# Side-chain replacements in an antibody Fv against a CENP-V/GFA protein

The target is a CENP-V/GFA domain-containing protein from Devosiaceae.

Target sequence (possibly one domain of the protein): MPTLSLDETANCACGAVSLRIEGPVLSMLVCSCLDCRKATGTGHSAVILMSTDAVEISGDVKGHTRKAASGSEITRNFCPECGTPLFARTARAPLLALIPAGLFDNPDWFAPRQAIFSRTHLQWDTLNEALPQYDTYRDTGGF

Starting Fv, numbered sequentially along each chain: VH: EVQLVESGGGLVQPGGSLRLSCAASGFTPRGRYFHWVRQAPGKGLEWVASIDRNEGTTYYADSVKGRFTISADTSKNTAYLQMNSLRAEDTAVYYCARGNGTRAFDYWGQGTLVTVSS VL: DIQMTQSPSSLSASVGDRVTITCRASQSVLNFLAWYQQKPGKAPKLLIYSADNLESGVPSRFSGSRSGTDFTLTISSLQPEDFATYYCQQTFIIPLTFGQGTKVEIK

Predicted starting complex, target first:
Amino acid sequence: MPTLSLDETANCACGAVSLRIEGPVLSMLVCSCLDCRKATGTGHSAVILMSTDAVEISGDVKGHTRKAASGSEITRNFCPECGTPLFARTARAPLLALIPAGLFDNPDWFAPRQAIFSRTHLQWDTLNEALPQYDTYRDTGGF
Amino acid sequence: EVQLVESGGGLVQPGGSLRLSCAASGFTPRGRYFHWVRQAPGKGLEWVASIDRNEGTTYYADSVKGRFTISADTSKNTAYLQMNSLRAEDTAVYYCARGNGTRAFDYWGQGTLVTVSS
Amino acid sequence: DIQMTQSPSSLSASVGDRVTITCRASQSVLNFLAWYQQKPGKAPKLLIYSADNLESGVPSRFSGSRSGTDFTLTISSLQPEDFATYYCQQTFIIPLTFGQGTKVEIK
């Protein structure tokens, strides 16, 4: 049950935006919902959940907000210069930040404990079969 | 050492107002939220309000929405709870709390008693 | 809103006993659940965050676990200083609701 804590800086591809990350990783997950697939351009998102307290942003970010059918909103923040996805926030859980695991240079510590929205999982997108999968579990905004 | 000190509690009549303060000292530099939690005599804990002092966004329990206003003065590392239209059921010890990157409340003040009574 | 239901409401136990307190969320809170200890006349003290992470300075006899929406606080060997009321709190979504509390009395 060791708590993973990060003490790192993650940068966008062009270096204009950096995230200073200092604190415990609260959760790790992958999501195969259509919104996550469109947001990443791949078969699933892979994110860590951190307290917003643990994340400090340097540089200008741009956000795009979508409203889910449930009425919950998600804002995905990216570097306006290079387009690198940086973090997301949801209105339902406003004290959390969702950070792409791929934003980190060395994310070997990324060990998701669950896959959500597996119902829309694509056959070519191989996930770790041992992950607990939830295809009837619905939470607004992709949680 | 991080220390939170509440003040401003006291006796007030129904329909009255009080303003609570929470001053933080020896602070953790990463805490952006102030929270208020109350506990009626002999009862459990009830979350009341939170403020994101970086963005100014406020959150309230339904039981206090429209009557209570949380605010913060970042330059003084202080949060406030303006309580209007007070009712007997608002009688409680009011705690100020903060998180330290865990989303849990790891710093608490000693509490200040608010009594709403004729 | 997410309702947090604790059980039991109170219990009596002897020094050295294993004590278990449960907390059920009315819907998923993932692992965002905290446990607090409160002694009479004092502010709550954080014991466990994120369901199973022990807060710094808390004795190792305290542990937390999760099974779906059911969460458990365990005191492996009850000590005299563990006489207190214990609260769970979901820390996932606003409002950040607490359970109603469990009073632990030493026999």

Every structure here is predicted, and every binding outcome is inferred from those models rather than measured.

## 1. Light-chain S50K and I93F

Light-chain S50K with I93F yields a binder predicted to grip the target far less firmly than the starting Fv, which remains the working design. Light-chain Ser50 grazes target Leu26, while light-chain Ile93 rests against target Arg92 and Ala93. The variant cannot be placed reliably, so the cause is a guess: lysine may put a charge beside a hydrophobic residue, or phenylalanine may be too bulky.

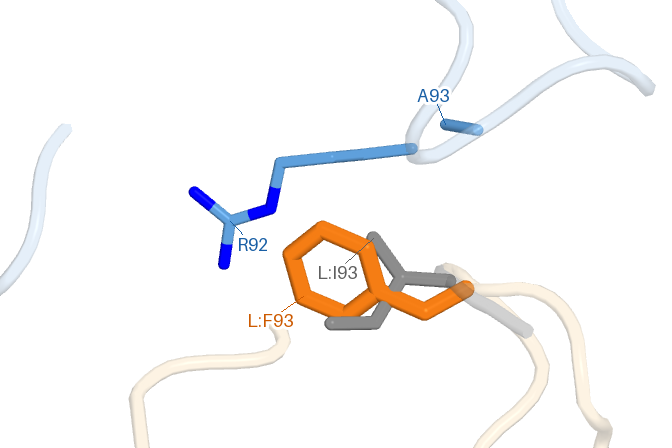
Light-chain I93F beside target Arg92 and Ala93, with the old side chain gray, the new one orange and target residues blue. Here and below, any dashes link polar atoms that lie close in one sampled model; the discussion ignores those that don't recur across predictions.

## 2. Heavy-chain G99Q and G101L

Next to the working design, the heavy-chain G99Q/G101L variant is predicted to bind about equally well, and is not kept. Heavy-chain Leu101 packs against target Pro24, Asp53 and Ala54, where glycine made little contact, while heavy-chain Gln99 only skims the surface. Heavy-chain Arg32 loses its backbone hydrogen bond to target Asp53, which may cancel the added packing.

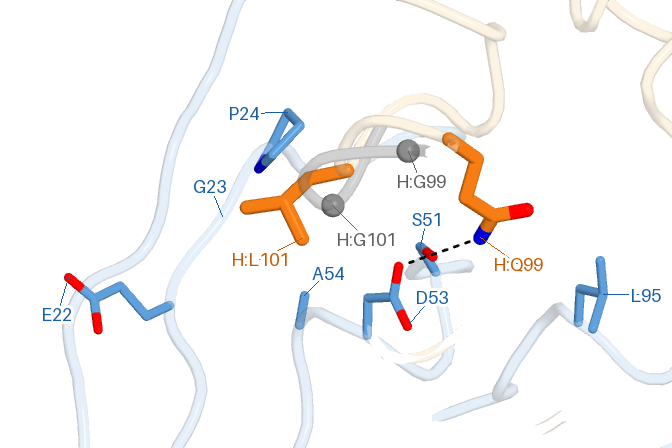
Heavy-chain G101L and G99Q with target Pro24, Asp53, Ala54 and Leu95.

## 3. Heavy-chain G99A and light-chain S50R

As for heavy-chain G99A with light-chain S50R, predicted binding is much looser, and both are dropped. The original residues just brush target Asp53 and Leu26, respectively, and the new contacts are uncertain. Both variants with a long, positive side chain at light-chain position 50 fare badly, suggesting a poor match near target Leu26, although neither isolates that replacement.

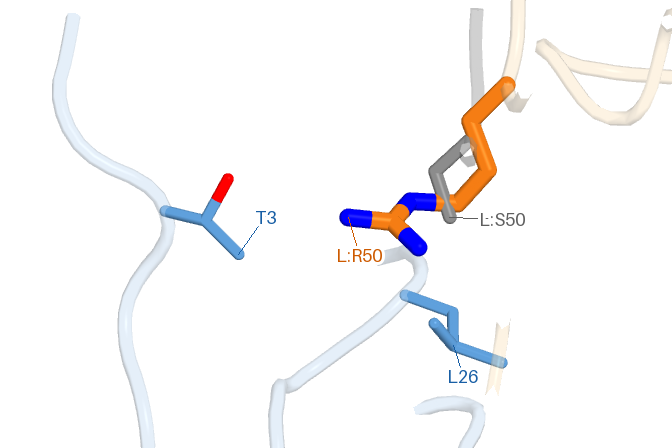
Light-chain S50R near target Thr3 and Leu26.

## 4. Heavy-chain R32A and T102Y

With heavy-chain R32A and T102Y, the modelled association deteriorates sharply, so the working design stands. Heavy-chain Arg32 lies against target Thr52 and Asp53, and heavy-chain Thr102 lightly touches target Pro24, Leu26 and Ser51. Alanine may remove useful packing, or tyrosine may crowd the surface, but there is no dependable model of the complex to settle it.

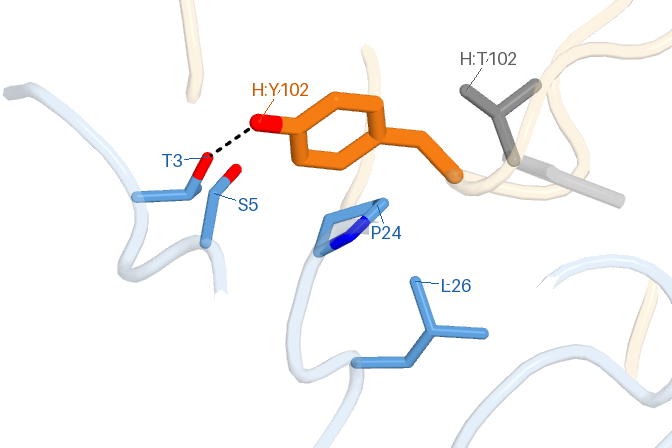
Heavy-chain T102Y with target Thr3, Ser5, Pro24 and Leu26.

## 5. Heavy-chain Y33W and light-chain I94Y

Heavy-chain Y33W and light-chain I94Y, placed in the working design, are predicted to be unfavorable to binding, and the pair is set aside. Heavy-chain Tyr33 hydrogen-bonds to target Thr52 and contacts target Leu95, while light-chain Ile94 sits on target Pro94. Enlarging both may overfill this area, though the variant's position on the target is unresolved.

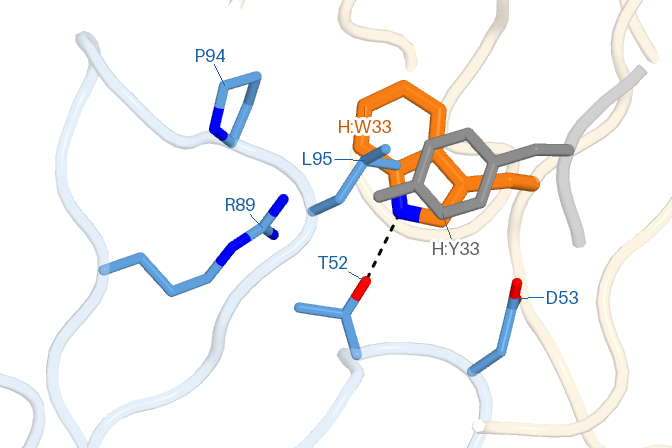
Heavy-chain Y33W among target Thr52, Asp53, Pro94 and Leu95.

## 6. Heavy-chain G101Y and light-chain F92L

Heavy-chain G101Y with light-chain F92L yields a binder expected to grip about as firmly as the working design, which stays unchanged. Heavy-chain Tyr101 gains packing on target Pro24, Asp53 and Ala54, plus a backbone hydrogen bond to target Ser51. Light-chain Leu92 keeps target Phe143 but loses target Leu96, and light-chain Ile93 loses target Ala93. Gains on one chain plausibly offset losses on the other.

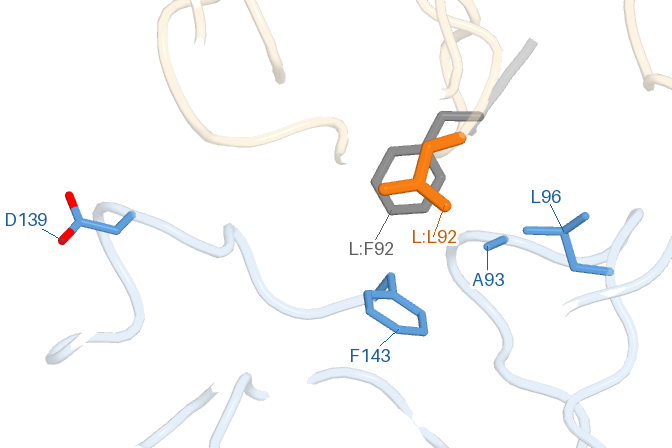
Light-chain F92L with target Ala93, Leu96 and Phe143.

## 7. Heavy-chain E55L and light-chain Q27D

Compared with the working design, the variant with heavy-chain E55L and light-chain Q27D is predicted to bind far worse, and is discarded. Heavy-chain Glu55 forms a salt bridge with target Arg89, whereas light-chain Gln27 hardly reaches target Arg92. No clear binding arrangement emerges, but leucine cannot form that salt bridge, making it the likelier cause.

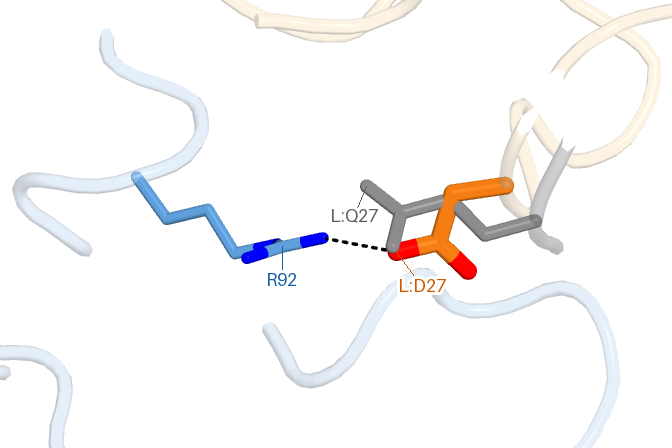
Light-chain Q27D beside target Arg92.

## 8. Light-chain D52N and F92Y

For light-chain D52N with F92Y, the prediction is much looser binding, so neither is kept. Light-chain Asp52 grazes target Met1, and light-chain Phe92 nestles against target Leu96 and Phe143. A hydroxyl could be costly among those hydrophobic side chains, but the variant's geometry is too uncertain to confirm this.

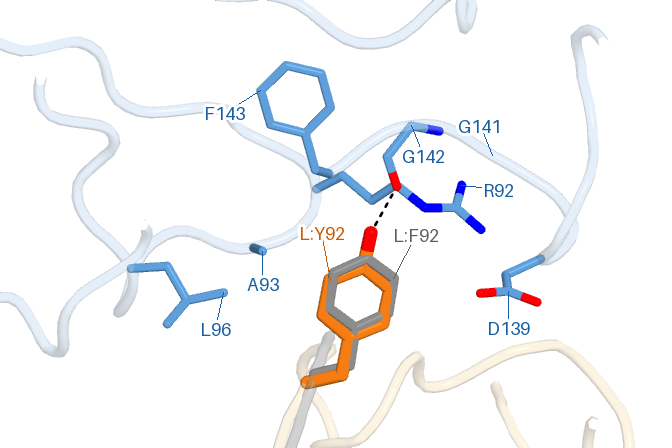
Light-chain F92Y with target Arg92, Ala93, Leu96 and Phe143.

## 9. Heavy-chain R30Y and R32K

With heavy-chain R30Y and R32K, the computed association weakens, and both arginines stay. Heavy-chain Arg30 makes a salt bridge with target Glu22 and hydrogen-bonds to the target backbone at Glu22, Asp53 and Ala54. Heavy-chain Arg32 meets target Thr52 and Asp53. The new contacts cannot be assigned, but tyrosine lacks the charge and lysine the branched hydrogen-bonding group that probably suit this acidic patch.

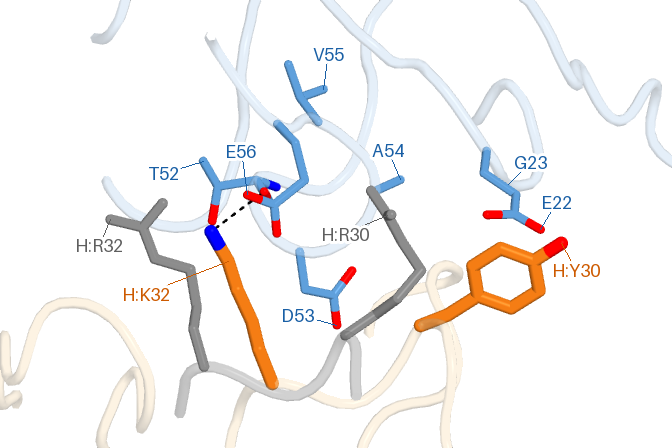
Heavy-chain R30Y and R32K near target Glu22, Thr52, Asp53 and Glu56.

## 10. Heavy-chain G101Y and light-chain N31K

In the predictions, heavy-chain G101Y with light-chain N31K seems strongly unfavorable to binding, and the working design stands. Light-chain Asn31 hydrogen-bonds to the backbone of target Leu26, a bond the longer lysine may not reproduce. The variant has no trustworthy docked structure, but heavy-chain Tyr101 is tolerated in variant 6, so suspicion falls mainly on N31K.

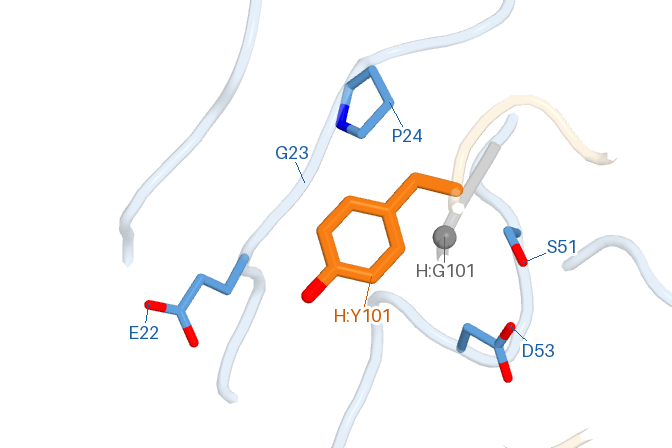
Heavy-chain G101Y with target Pro24, Ser51 and Asp53.

## 11. Heavy-chain Y33W and light-chain N53I

Heavy-chain Y33W with light-chain N53I yields a binder predicted to grip more firmly, and it becomes the working design. Heavy-chain Trp33 retains the hydrogen bond to target Thr52 and the contact with target Leu95. It adds packing against target Asp53 and Pro94, and a backbone hydrogen bond to that aspartate. Light-chain Ile53 settles onto target Thr3, which asparagine only brushed, and light-chain Leu96 now reaches target Leu95.

Tryptophan appears to suit the site by offering a broader ring while still donating a hydrogen bond. That points toward light-chain I94Y as the trouble in variant 5, although the gain here belongs to the pair.

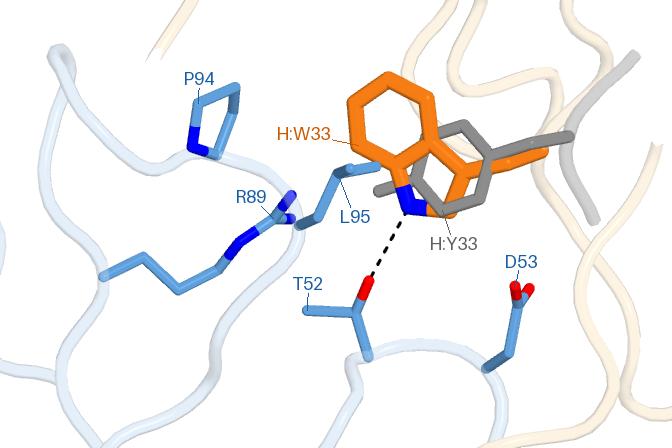
Heavy-chain Y33W with target Thr52, Asp53, Arg89, Pro94 and Leu95.

## 12. Heavy-chain N100H and R103P

Next to the working design, the heavy-chain N100H/R103P variant is predicted to bind better, and both replacements carry forward. Heavy-chain position 100 makes no consistent target contact before or after. Heavy-chain Arg103 lies against target Leu26, Ser51, Leu95 and Leu96, while proline keeps only Leu95, so the contacts do not explain the gain. Proline may stiffen the loop, or it may help to remove a charge from among leucines.

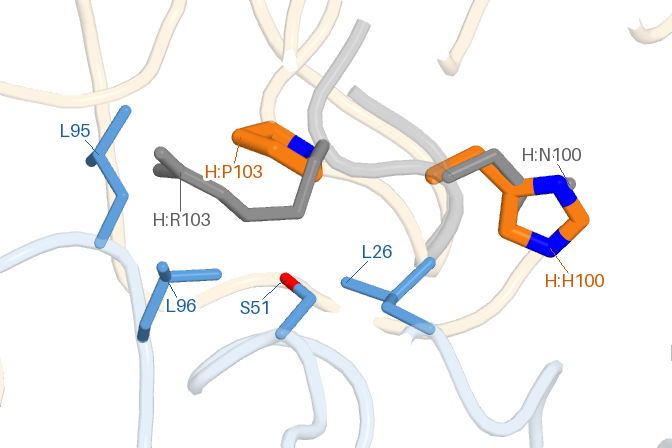
Heavy-chain R103P and N100H with target Leu26, Ser51, Leu95 and Leu96.

## 13. Light-chain S28H and F92P

As for light-chain S28H with F92P, the variant is expected to bind much like the working design, and is not adopted. Light-chain His28 loses serine's hydrogen bond to the target Asp139 backbone but packs against target Asp139 and Thr140. Light-chain Pro92 retains only target Phe143 from phenylalanine's broad footprint. New contacts elsewhere, including a hydrogen bond from light-chain Gln27 to target Arg92, may compensate.

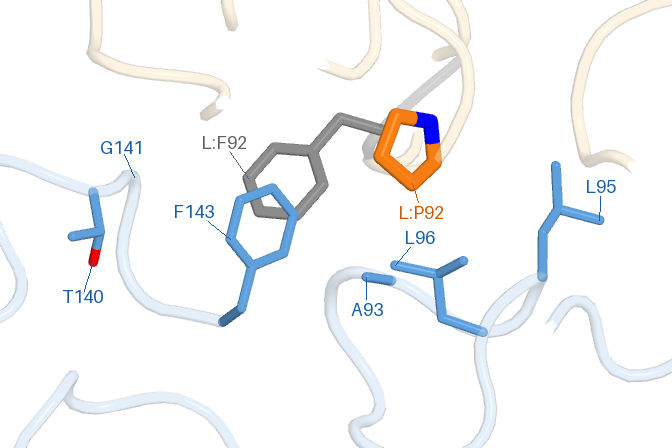
Light-chain F92P with target Ala93, Leu96, Thr140 and Phe143.

## 14. Heavy-chain Y59F and light-chain I94V

With heavy-chain Y59F and light-chain I94V, the modelled association seems to hold, and the working design is unchanged. Both positions still rest on target Pro94, and light-chain Val94 preserves the backbone-to-backbone hydrogen bond with target Arg92. The tyrosine hydroxyl and isoleucine's extra carbon therefore look dispensable.

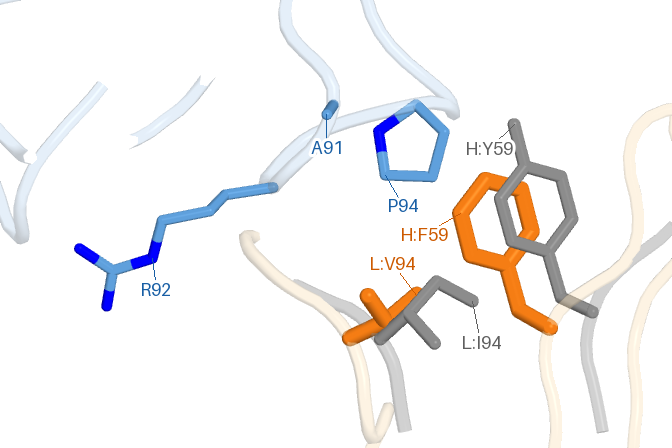
Light-chain I94V and heavy-chain Y59F near target Ala91, Arg92 and Pro94.

## 15. Heavy-chain H35M and light-chain I53L

Heavy-chain H35M and light-chain I53L are together predicted to be unfavorable to binding, and are dropped. Heavy-chain His35 packs against target Leu95, whereas methionine makes no lasting contact, although heavy-chain Phe105 now meets that leucine. Light-chain Leu53 still contacts target Thr3, so losing the histidine is the more plausible cause.

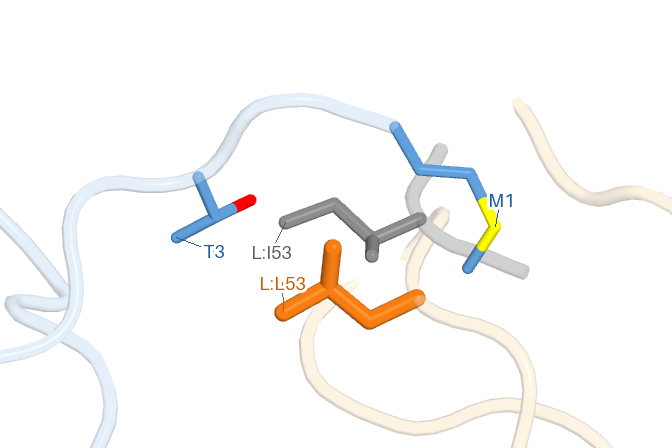
Light-chain I53L beside target Met1 and Thr3.

## 16. Heavy-chain D52N and G101L

Heavy-chain D52N with G101L yields a binder predicted to grip more firmly than the working design, and both are kept. Heavy-chain Leu101 turns glycine's glancing contacts into packing on target Pro24, Asp53 and Ala54. Heavy-chain Asn52 gives up aspartate's salt bridge with target Arg89.

Meanwhile, heavy-chain Arg32 no longer sits near the like charge of target Arg89. It trades packing on target Thr52 for hydrogen bonds to the target backbone at Thr52 and Val55, and a salt bridge with target Glu56. This rearrangement may contribute, but neither replacement is tested alone.

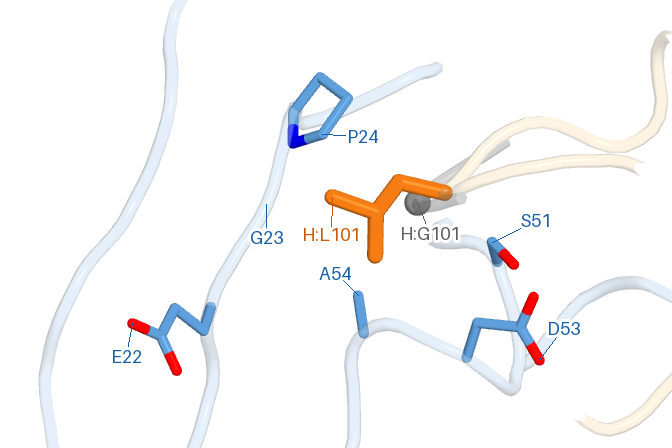
Heavy-chain G101L with target Pro24, Ser51, Asp53 and Ala54.

## The resulting design and what this target wants

Variant 16 is the best overall, and is predicted to bind far better than the starting Fv. It carries heavy-chain Y33W, D52N, N100H, G101L and R103P, plus light-chain N53I.

Final sequence: VH: EVQLVESGGGLVQPGGSLRLSCAASGFTPRGRWFHWVRQAPGKGLEWVASINRNEGTTYYADSVKGRFTISADTSKNTAYLQMNSLRAEDTAVYYCARGHLTPAFDYWGQGTLVTVSS VL: DIQMTQSPSSLSASVGDRVTITCRASQSVLNFLAWYQQKPGKAPKLLIYSADILESGVPSRFSGSRSGTDFTLTISSLQPEDFATYYCQQTFIIPLTFGQGTKVEIK

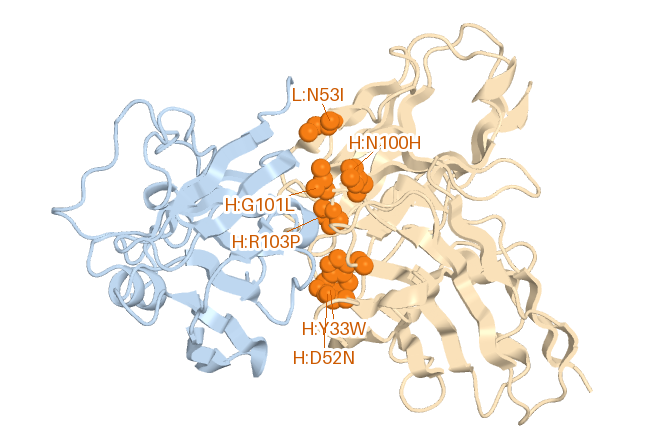
The final complex, with the target pale blue, the binder pale orange and side chains that differ from the start as orange spheres.

The predictions favor largely hydrophobic coverage of target Pro94, Leu95 and Leu96. The heavy chain supplies Trp33, His35, Pro103 and an aromatic ring at position 59, and the light chain adds its own Leu96 and isoleucine or valine at 94. Light-chain Phe32 covers target Leu26 and Leu49, while light-chain Leu30 and a nonpolar residue at 92 meet target Phe143. Heavy-chain Leu101 and light-chain Ile53 extend the packing to target Pro24 and Thr3, respectively.

Around this patch, the models favor matched polar partners: heavy-chain Arg30 and Arg32 for target Glu22 and Glu56, heavy-chain Glu55 for target Arg89, and light-chain Asn31 for the backbone of target Leu26.

The predictions argue against replacing those polar residues or heavy-chain His35. On the light chain, they also disfavor lysine or arginine at 50, tyrosine at 92 or 94, and phenylalanine at 93. Because every variant changes two residues, each single-position preference remains an inference.